Engineer: The target is an MBL fold metallo-hydrolase from Actinomycetes: LAATGAPHAAGADDAAAVAEAAGTAGPRALVHGDVVTVGALRLDVVALRGHTPGGVALAYREPEDARAPGSVPGRVHLLTGDSLFPGGPGRTADPAAFDALMTDLETRVFERFRDDTWVYPGHGRDTTLGIERPRLARWRARGW

The starting minibinder is: MSYVRIIFKLIFKVWEYLINNGNAPDDKKFLLKEIDVLLESGDIQGHPDAVEALKSLKKELESS

Co-folded model of the target and the binder:
């Protein structure tokens, strides 16, 4: 279902809702490439159209000097909402929306980020881009 | 599993609670406890921006 036009606070993956909840002042319409802050966290906006016209993912990059156990300097954590899940892109209403979402995923996510990038969907299990990348051709052939 | 994953899933859950107008007091109490456990763990010391985000979200949650 498309995000509402009134607030960008529809759903947990809405970048405007994230900015508002953290007290970050930003434009209500977030554009691909914008930066949203949550406290000291800096989150890059990645527009992923198709599940909804205004869908976004948020990308956090671990600091190069991260030293906590399990840290990987430069690794990205990608909050994908309903646009990307283990096993496929999020639901789309028609083939044009599917093609738009797949194109954004390929060009704005899979071509940009490393295989060790964690993916946190709006619900369900986490995955990595490394797990999902080999499946892209299958998803395109499947059409959904 | 990586502690970083747990941190960001919790940040996400708190954001979801806040954008849904925070009408579930039991969920609020649970989330506040989860934040405190992570902040006490020390495992997030390599991610000071995540610590500050959790503290900021905790304050927002307490006022919701």
């Amino acid at each position: 279902l498309a995000a509402t036009g009134a607030p960008h606070a529809a759903g947990a993956d809405d970048a405007a809702a994230v900015a508002e909840a953290a007290g970050t002042a930003g434009p209500r319409a977030l554009v691909h490439g914008d930066v949203v802050t949550v406290g000291a966290l800096r989150l890059d906006v990645v527009a992923l159209r198709g599940h909804t016209p205004g869908g976004v993912a948020l990308a956090y990059r671990e600091p190069e000097d991260a030293r906590a156990p399990g840290s990987v300097p430069g690794r990205v954590h990608l909050l994908t909402g309903d646009s990307l899940f283990p096993g496929g892109p999020g639901r789309t209403a028609d083939p044009a929306a599917f093609d738009a979402l797949m194109t954004d995923l390929e060009t704005r996510v899979f071509e940009r980020f490393r295989d060790d990038t964690w993916v946190y969907p709006g619900h369900g299990r986490d995955t990595t881009l490394g797990i999902e990348r080999p499946r892209l051709a299958r998803w395109r052939a499947r059409g959904w | 599993m990586s502690y970083v994953r747990i941190i960001f899933k919790l940040i996400f859950k708190v954001w979801e609670y806040l954008i849904n107008n925070g009408n579930a007091p039991d969920d609020k109490k649970f989330l506040l406890k989860e934040i405190d456990v992570l902040l006490e763990s020390g495992d997030i010391q390599g991610h000071p921006d995540a610590v500050e985000a959790l503290k900021s979200l905790k304050k927002e949650l307490e006022s919701s």

Analyst: All structures and binding changes here are computed predictions, not observations.

Engineer: Binder Phe12 touches target Leu79, and binder Glu16 touches target Ala12. What is the expected effect of F12Y+E16I?

Analyst: Essentially none is expected, so the start remains the reference, the best design so far. Tyr12 keeps target Leu79, reaches Gly122 and hydrogen-bonds to the Gly81 backbone, while binder Ile16 has no stable partner. Gain and loss may cancel.

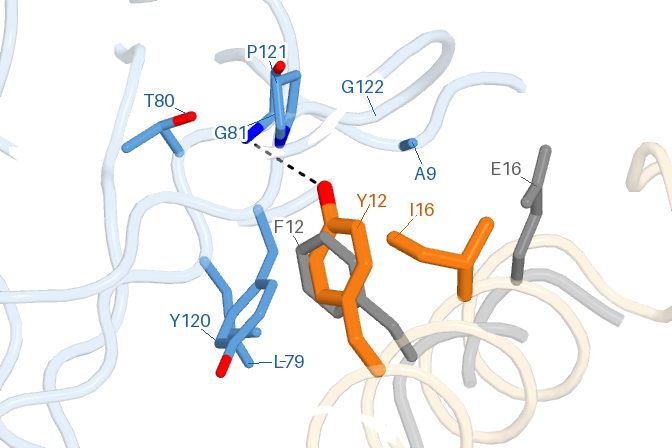
F12Y+E16I, with old side chains gray, new ones orange, and target residues including Leu79, Gly81 and Gly122 blue. Each close-up shows one of several predicted models, with close polar atoms joined by dashes; the text follows the consensus of the predictions, so the two can differ.

Engineer: Does F12D+S56D help or hurt? Unlike Phe12, binder Ser56 has no lasting target contact.

Analyst: It is predicted to hurt. No reliable binding arrangement emerges. A charge beside the target's hydrophobic Leu79 may be costly, but either replacement could be responsible.

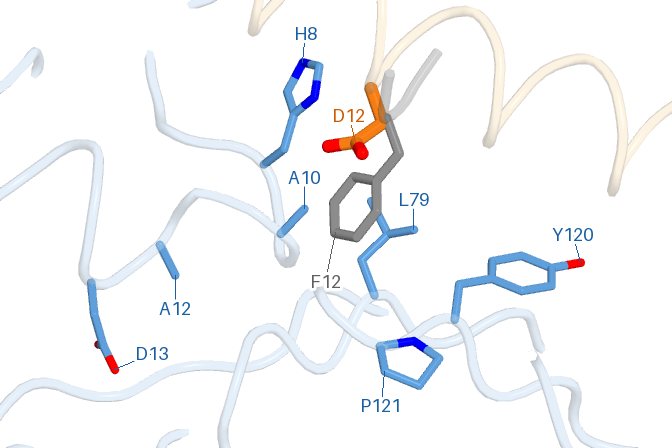
F12D near target Asp13, Leu79 and Tyr120.

Engineer: Binder Val4 and Glu52 meet target His77 and Ala40, respectively. Does V4T+E52K tend to improve or spoil binding?

Analyst: Neither, by prediction. Both new side chains only graze the target. The binder shifts, gaining contacts with target Leu41 and Tyr120 but losing a hydrogen bond to Tyr60, perhaps an even trade.

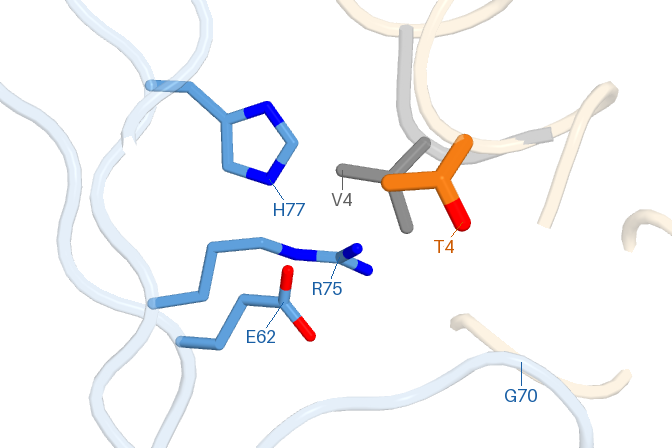
V4T near target Glu62, Gly70, Arg75 and His77.

Engineer: What should F12Q+I19Q do? Binder Phe12 rests on target Leu79, while binder Ile19 lacks a steady partner.

Analyst: Binding is expected to stay about level. In a shifted pose, Gln12 meets target Tyr120 and hydrogen-bonds to the Pro121 backbone, while Gln19 reaches target Ala6. These may offset the lost ring.

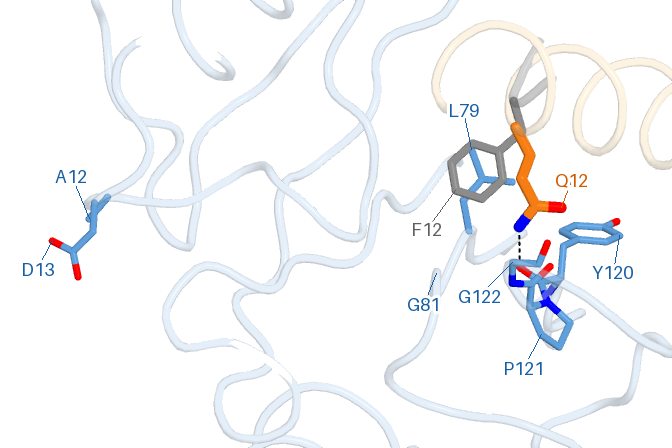
F12Q near target Leu79, Tyr120 and Pro121.

Engineer: Binder Arg5 touches target Trp118 and Tyr120 and forms a salt bridge with Asp126. Binder Ala53 touches target Val38 and Leu41. Does R5K+A53L help or hurt?

Analyst: Neither is predicted, although the pose differs. Lys5 preserves arginine's contacts, probably because it is also long and positive. The larger Leu53 retains only target Leu41.

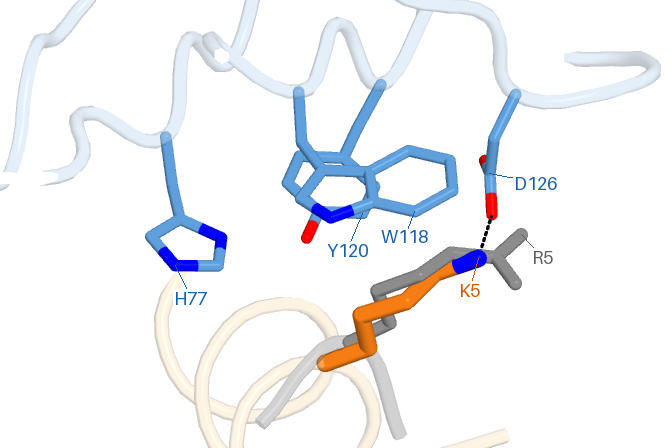
R5K near target Trp118, Tyr120 and Asp126.

Engineer: R5Q+W15I replaces that same arginine and binder Trp15, which lies against target Val38. Does it improve or spoil binding?

Analyst: It greatly improves predicted binding and becomes the reference. Gln5 keeps only target Trp118, giving up the salt bridge, and Ile15 meets target Leu79. The binder shifts, bringing its Ile11 onto target Leu41 and its Phe12 onto target His77 and Tyr120. Its first helix may sit better on this hydrophobic surface, though neither replacement can be credited alone.

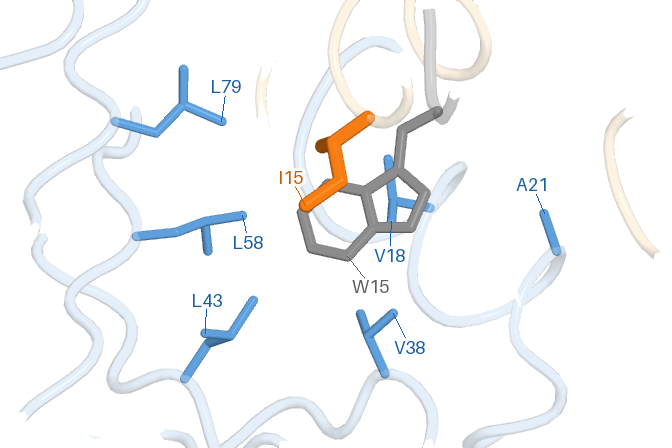
W15I near target Val18, Val38 and Leu79.

Engineer: Binder Ile19 now touches target Val18, and binder Leu57 touches target Val38. What is expected from I19T+L57Q?

Analyst: Sharply diminished predicted binding. Thr19 moves to target Ala17 and Ala21, Gln57 stays on target Val38, and binder Ile11 and Phe12 lose their recent gains. Polar groups probably suit those valines poorly.

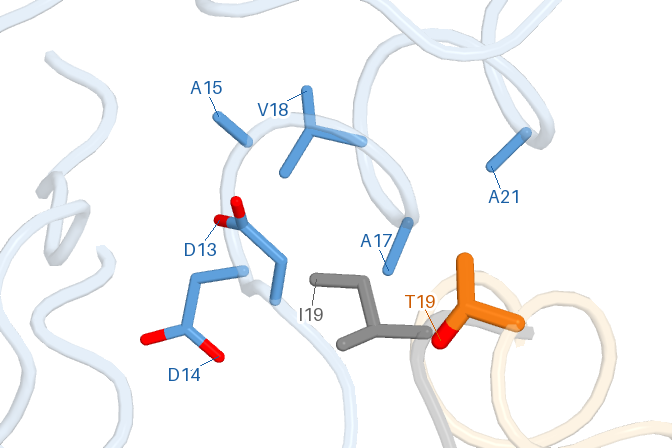
I19T near target Ala17, Val18 and Ala21.

Engineer: Does I15L+A53F help or hurt? Binder Ile15 covers target Leu79, and binder Ala53 faces target Val38 and Leu41.

Analyst: It is predicted to hurt badly. There is no dependable pose to explain why. Phenylalanine may be too bulky there, but leucine's different branching could also matter.

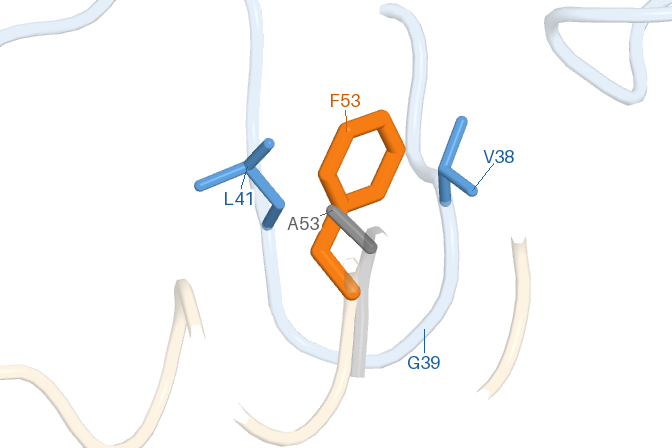
A53F near target Val38, Gly39 and Leu41.

Engineer: Binder Lys9 lies along target Tyr120 and Asp126, forming a salt bridge with the latter. Does K9R tend to improve or spoil binding?

Analyst: It tends to spoil modelled binding. Arg9 keeps the bridge and target Tyr120 but loses close packing against Asp126. Its broader charged tip may fit less neatly.

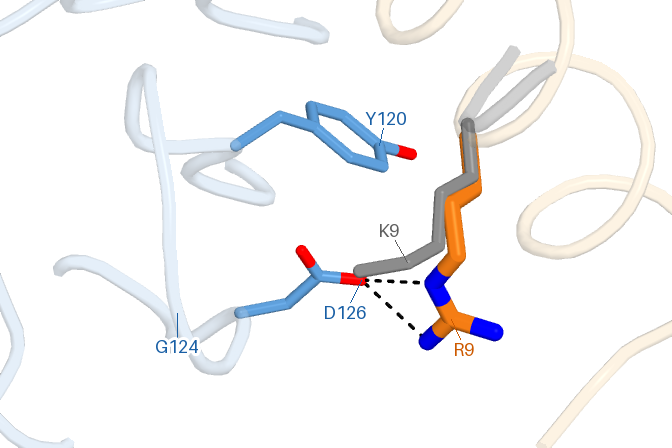
K9R near target Tyr120, Gly124 and Asp126.

Engineer: What effect should F12Q have alone, now that binder Phe12 touches target His77, Leu79 and Tyr120?

Analyst: It is expected to diminish binding greatly. Gln12 hydrogen-bonds to the target's Pro121 backbone but keeps only Leu79 of those three, and the pose shifts. The earlier design with I19Q tolerated it, perhaps because the ring then had less packing to lose.

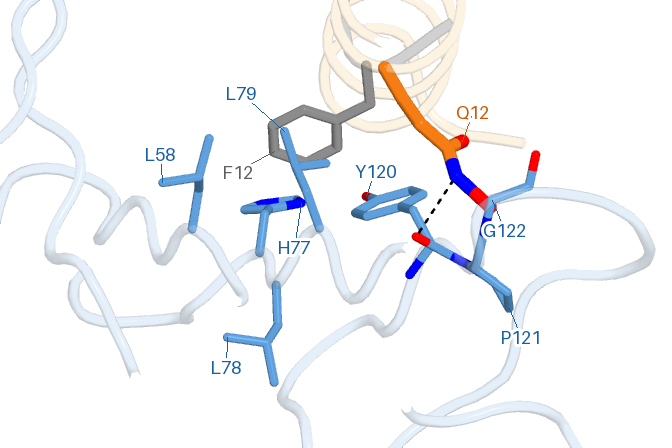
F12Q near target His77, Leu79, Tyr120 and Pro121.

Engineer: Binder Ile11 rests on target Leu41. Does I11L help or hurt?

Analyst: It hurts in the prediction. Leu11 still touches target Leu41, so the contacts leave the decline unexplained.

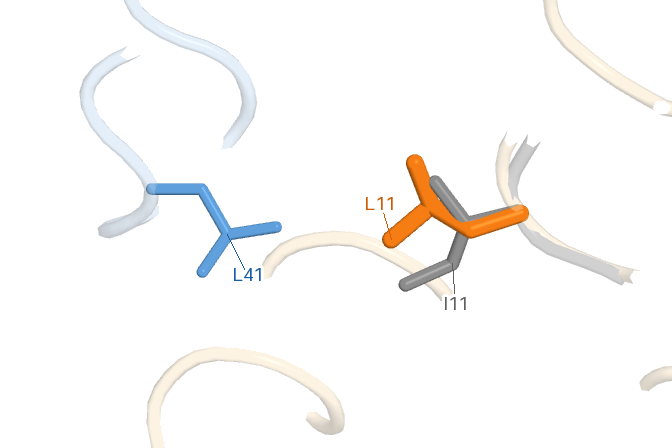
I11L beside target Leu41.

Engineer: Binder Ile19 meets target Val18, and His47, in a binder loop, meets target Ala68. Does I19L+H47F improve or spoil things?

Analyst: It is predicted to spoil binding. Leu19 adds target Ala17, and Phe47 adds target Tyr60 and Pro63. However, binder Lys9, Phe12 and Glu16 lose packing against target Asp126, His77 and Leu79, respectively. Those losses may outweigh gains at the edges.

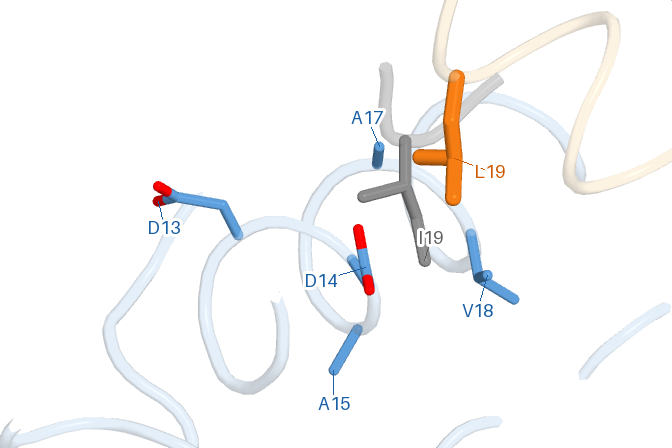
I19L near target Ala17 and Val18.

Engineer: What is the expected effect of F12I, replacing the binder's ring against target His77, Leu79 and Tyr120?

Analyst: Much weaker binding is expected. Ile12 touches only target Asp14 and Leu79, and the shifted binder puts its Glu16 near that similarly negative aspartate. Hydrophobicity alone apparently cannot replace the ring's reach.

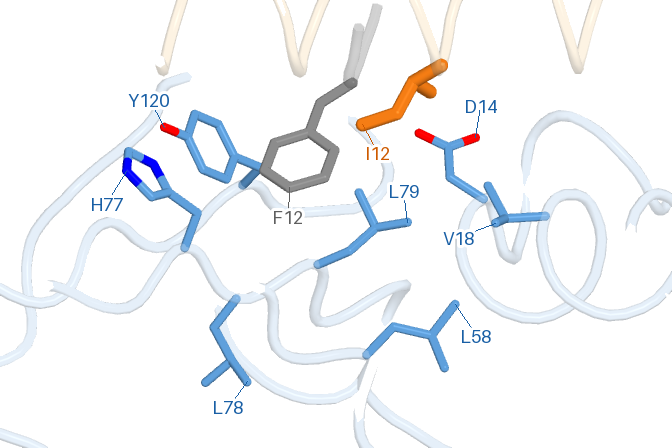
F12I near target Asp14, His77, Leu79 and Tyr120.

Engineer: In the binder's fourth helix, Leu57 contacts target Val38 and Glu60 brushes target Ala21. Does L57Y+E60W help or hurt?

Analyst: It hurts predicted binding severely. The binder cannot be placed with confidence, so crowding by the large aromatic groups is only a guess.

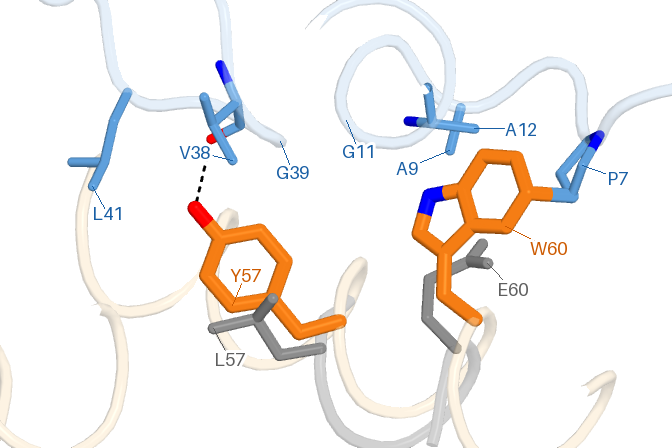
L57Y+E60W near target Val38, Gly39 and Leu41.

Engineer: Back at binder Phe12, against target His77, Leu79 and Tyr120, does F12P improve or spoil binding?

Analyst: It greatly spoils computed binding. Pro12 keeps only target Leu79 as the binder shifts. Proline lacks both the aromatic ring and a backbone hydrogen-bond donor, so it may also strain the helix.

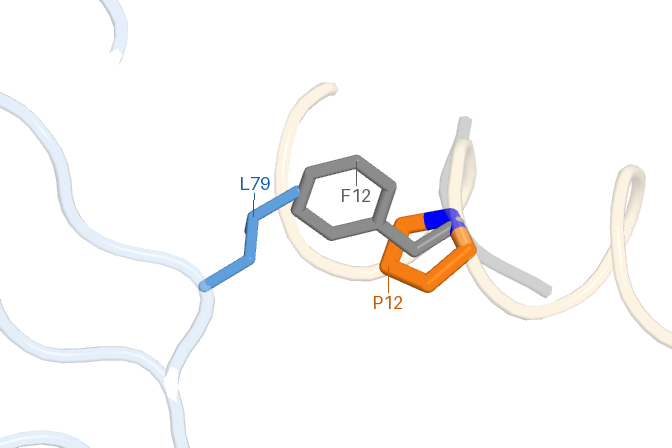
F12P beside target Leu79, with the old binder laid onto the new pose.

Engineer: Binder Ala53 sits against target Val38 and Leu41. What should A53T do?

Analyst: It is expected to enhance binding, and becomes the reference. Thr53 keeps both contacts and hydrogen-bonds to the target's Ala40 backbone, while binder Ile15 gains target Val38. Threonine probably suits this spot by offering a methyl for packing and a hydroxyl for bonding, with little added bulk.

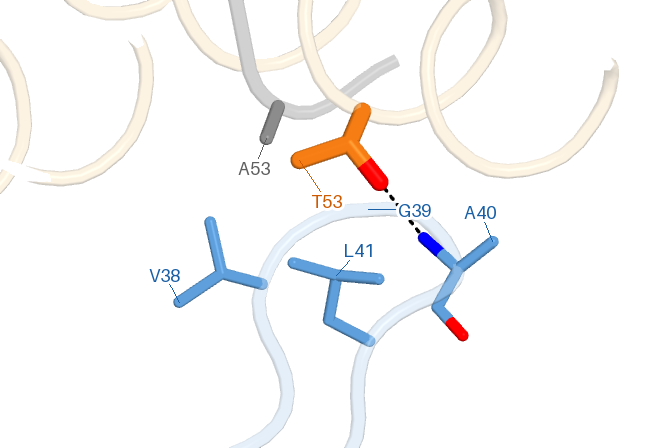
A53T near target Val38, Ala40 and Leu41.

Engineer: Which design is best overall?

Analyst: The one carrying R5Q+W15I+A53T, predicted to bind far better than the start, with a confidently modelled interface: MSYVQIIFKLIFKVIEYLINNGNAPDDKKFLLKEIDVLLESGDIQGHPDAVETLKSLKKELESS

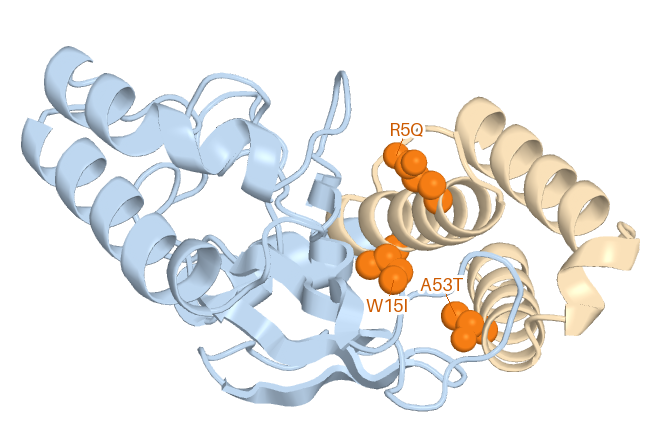
The final complex, with the target pale blue, the binder pale orange and the side chains from R5Q+W15I+A53T as orange spheres.

Engineer: What does this target want from a binder?

Analyst: The predictions favor a hydrophobic face on the binder's first helix. Its Phe8 covers target Leu41, Tyr60 and His77, and its aromatic Phe12 spans target His77, Leu79 and Tyr120. Binder isoleucines at 11, 15 and 19 meet target Leu41, Leu79 and Val18, respectively. Alongside, binder Lys9 pairs with target Asp126, and binder Gln5, favored together with Ile15, rests on target Trp118. On the fourth helix, they favor a small hydrogen-bonding Thr53 and a hydrophobic Leu57 by target Val38.

In this arrangement, they argue against removing the binder's ring at 12, and even against the conservative K9R and I11L. Paired replacements also caution, less specifically, against polar groups at 19 and 57 and large aromatics on the fourth helix.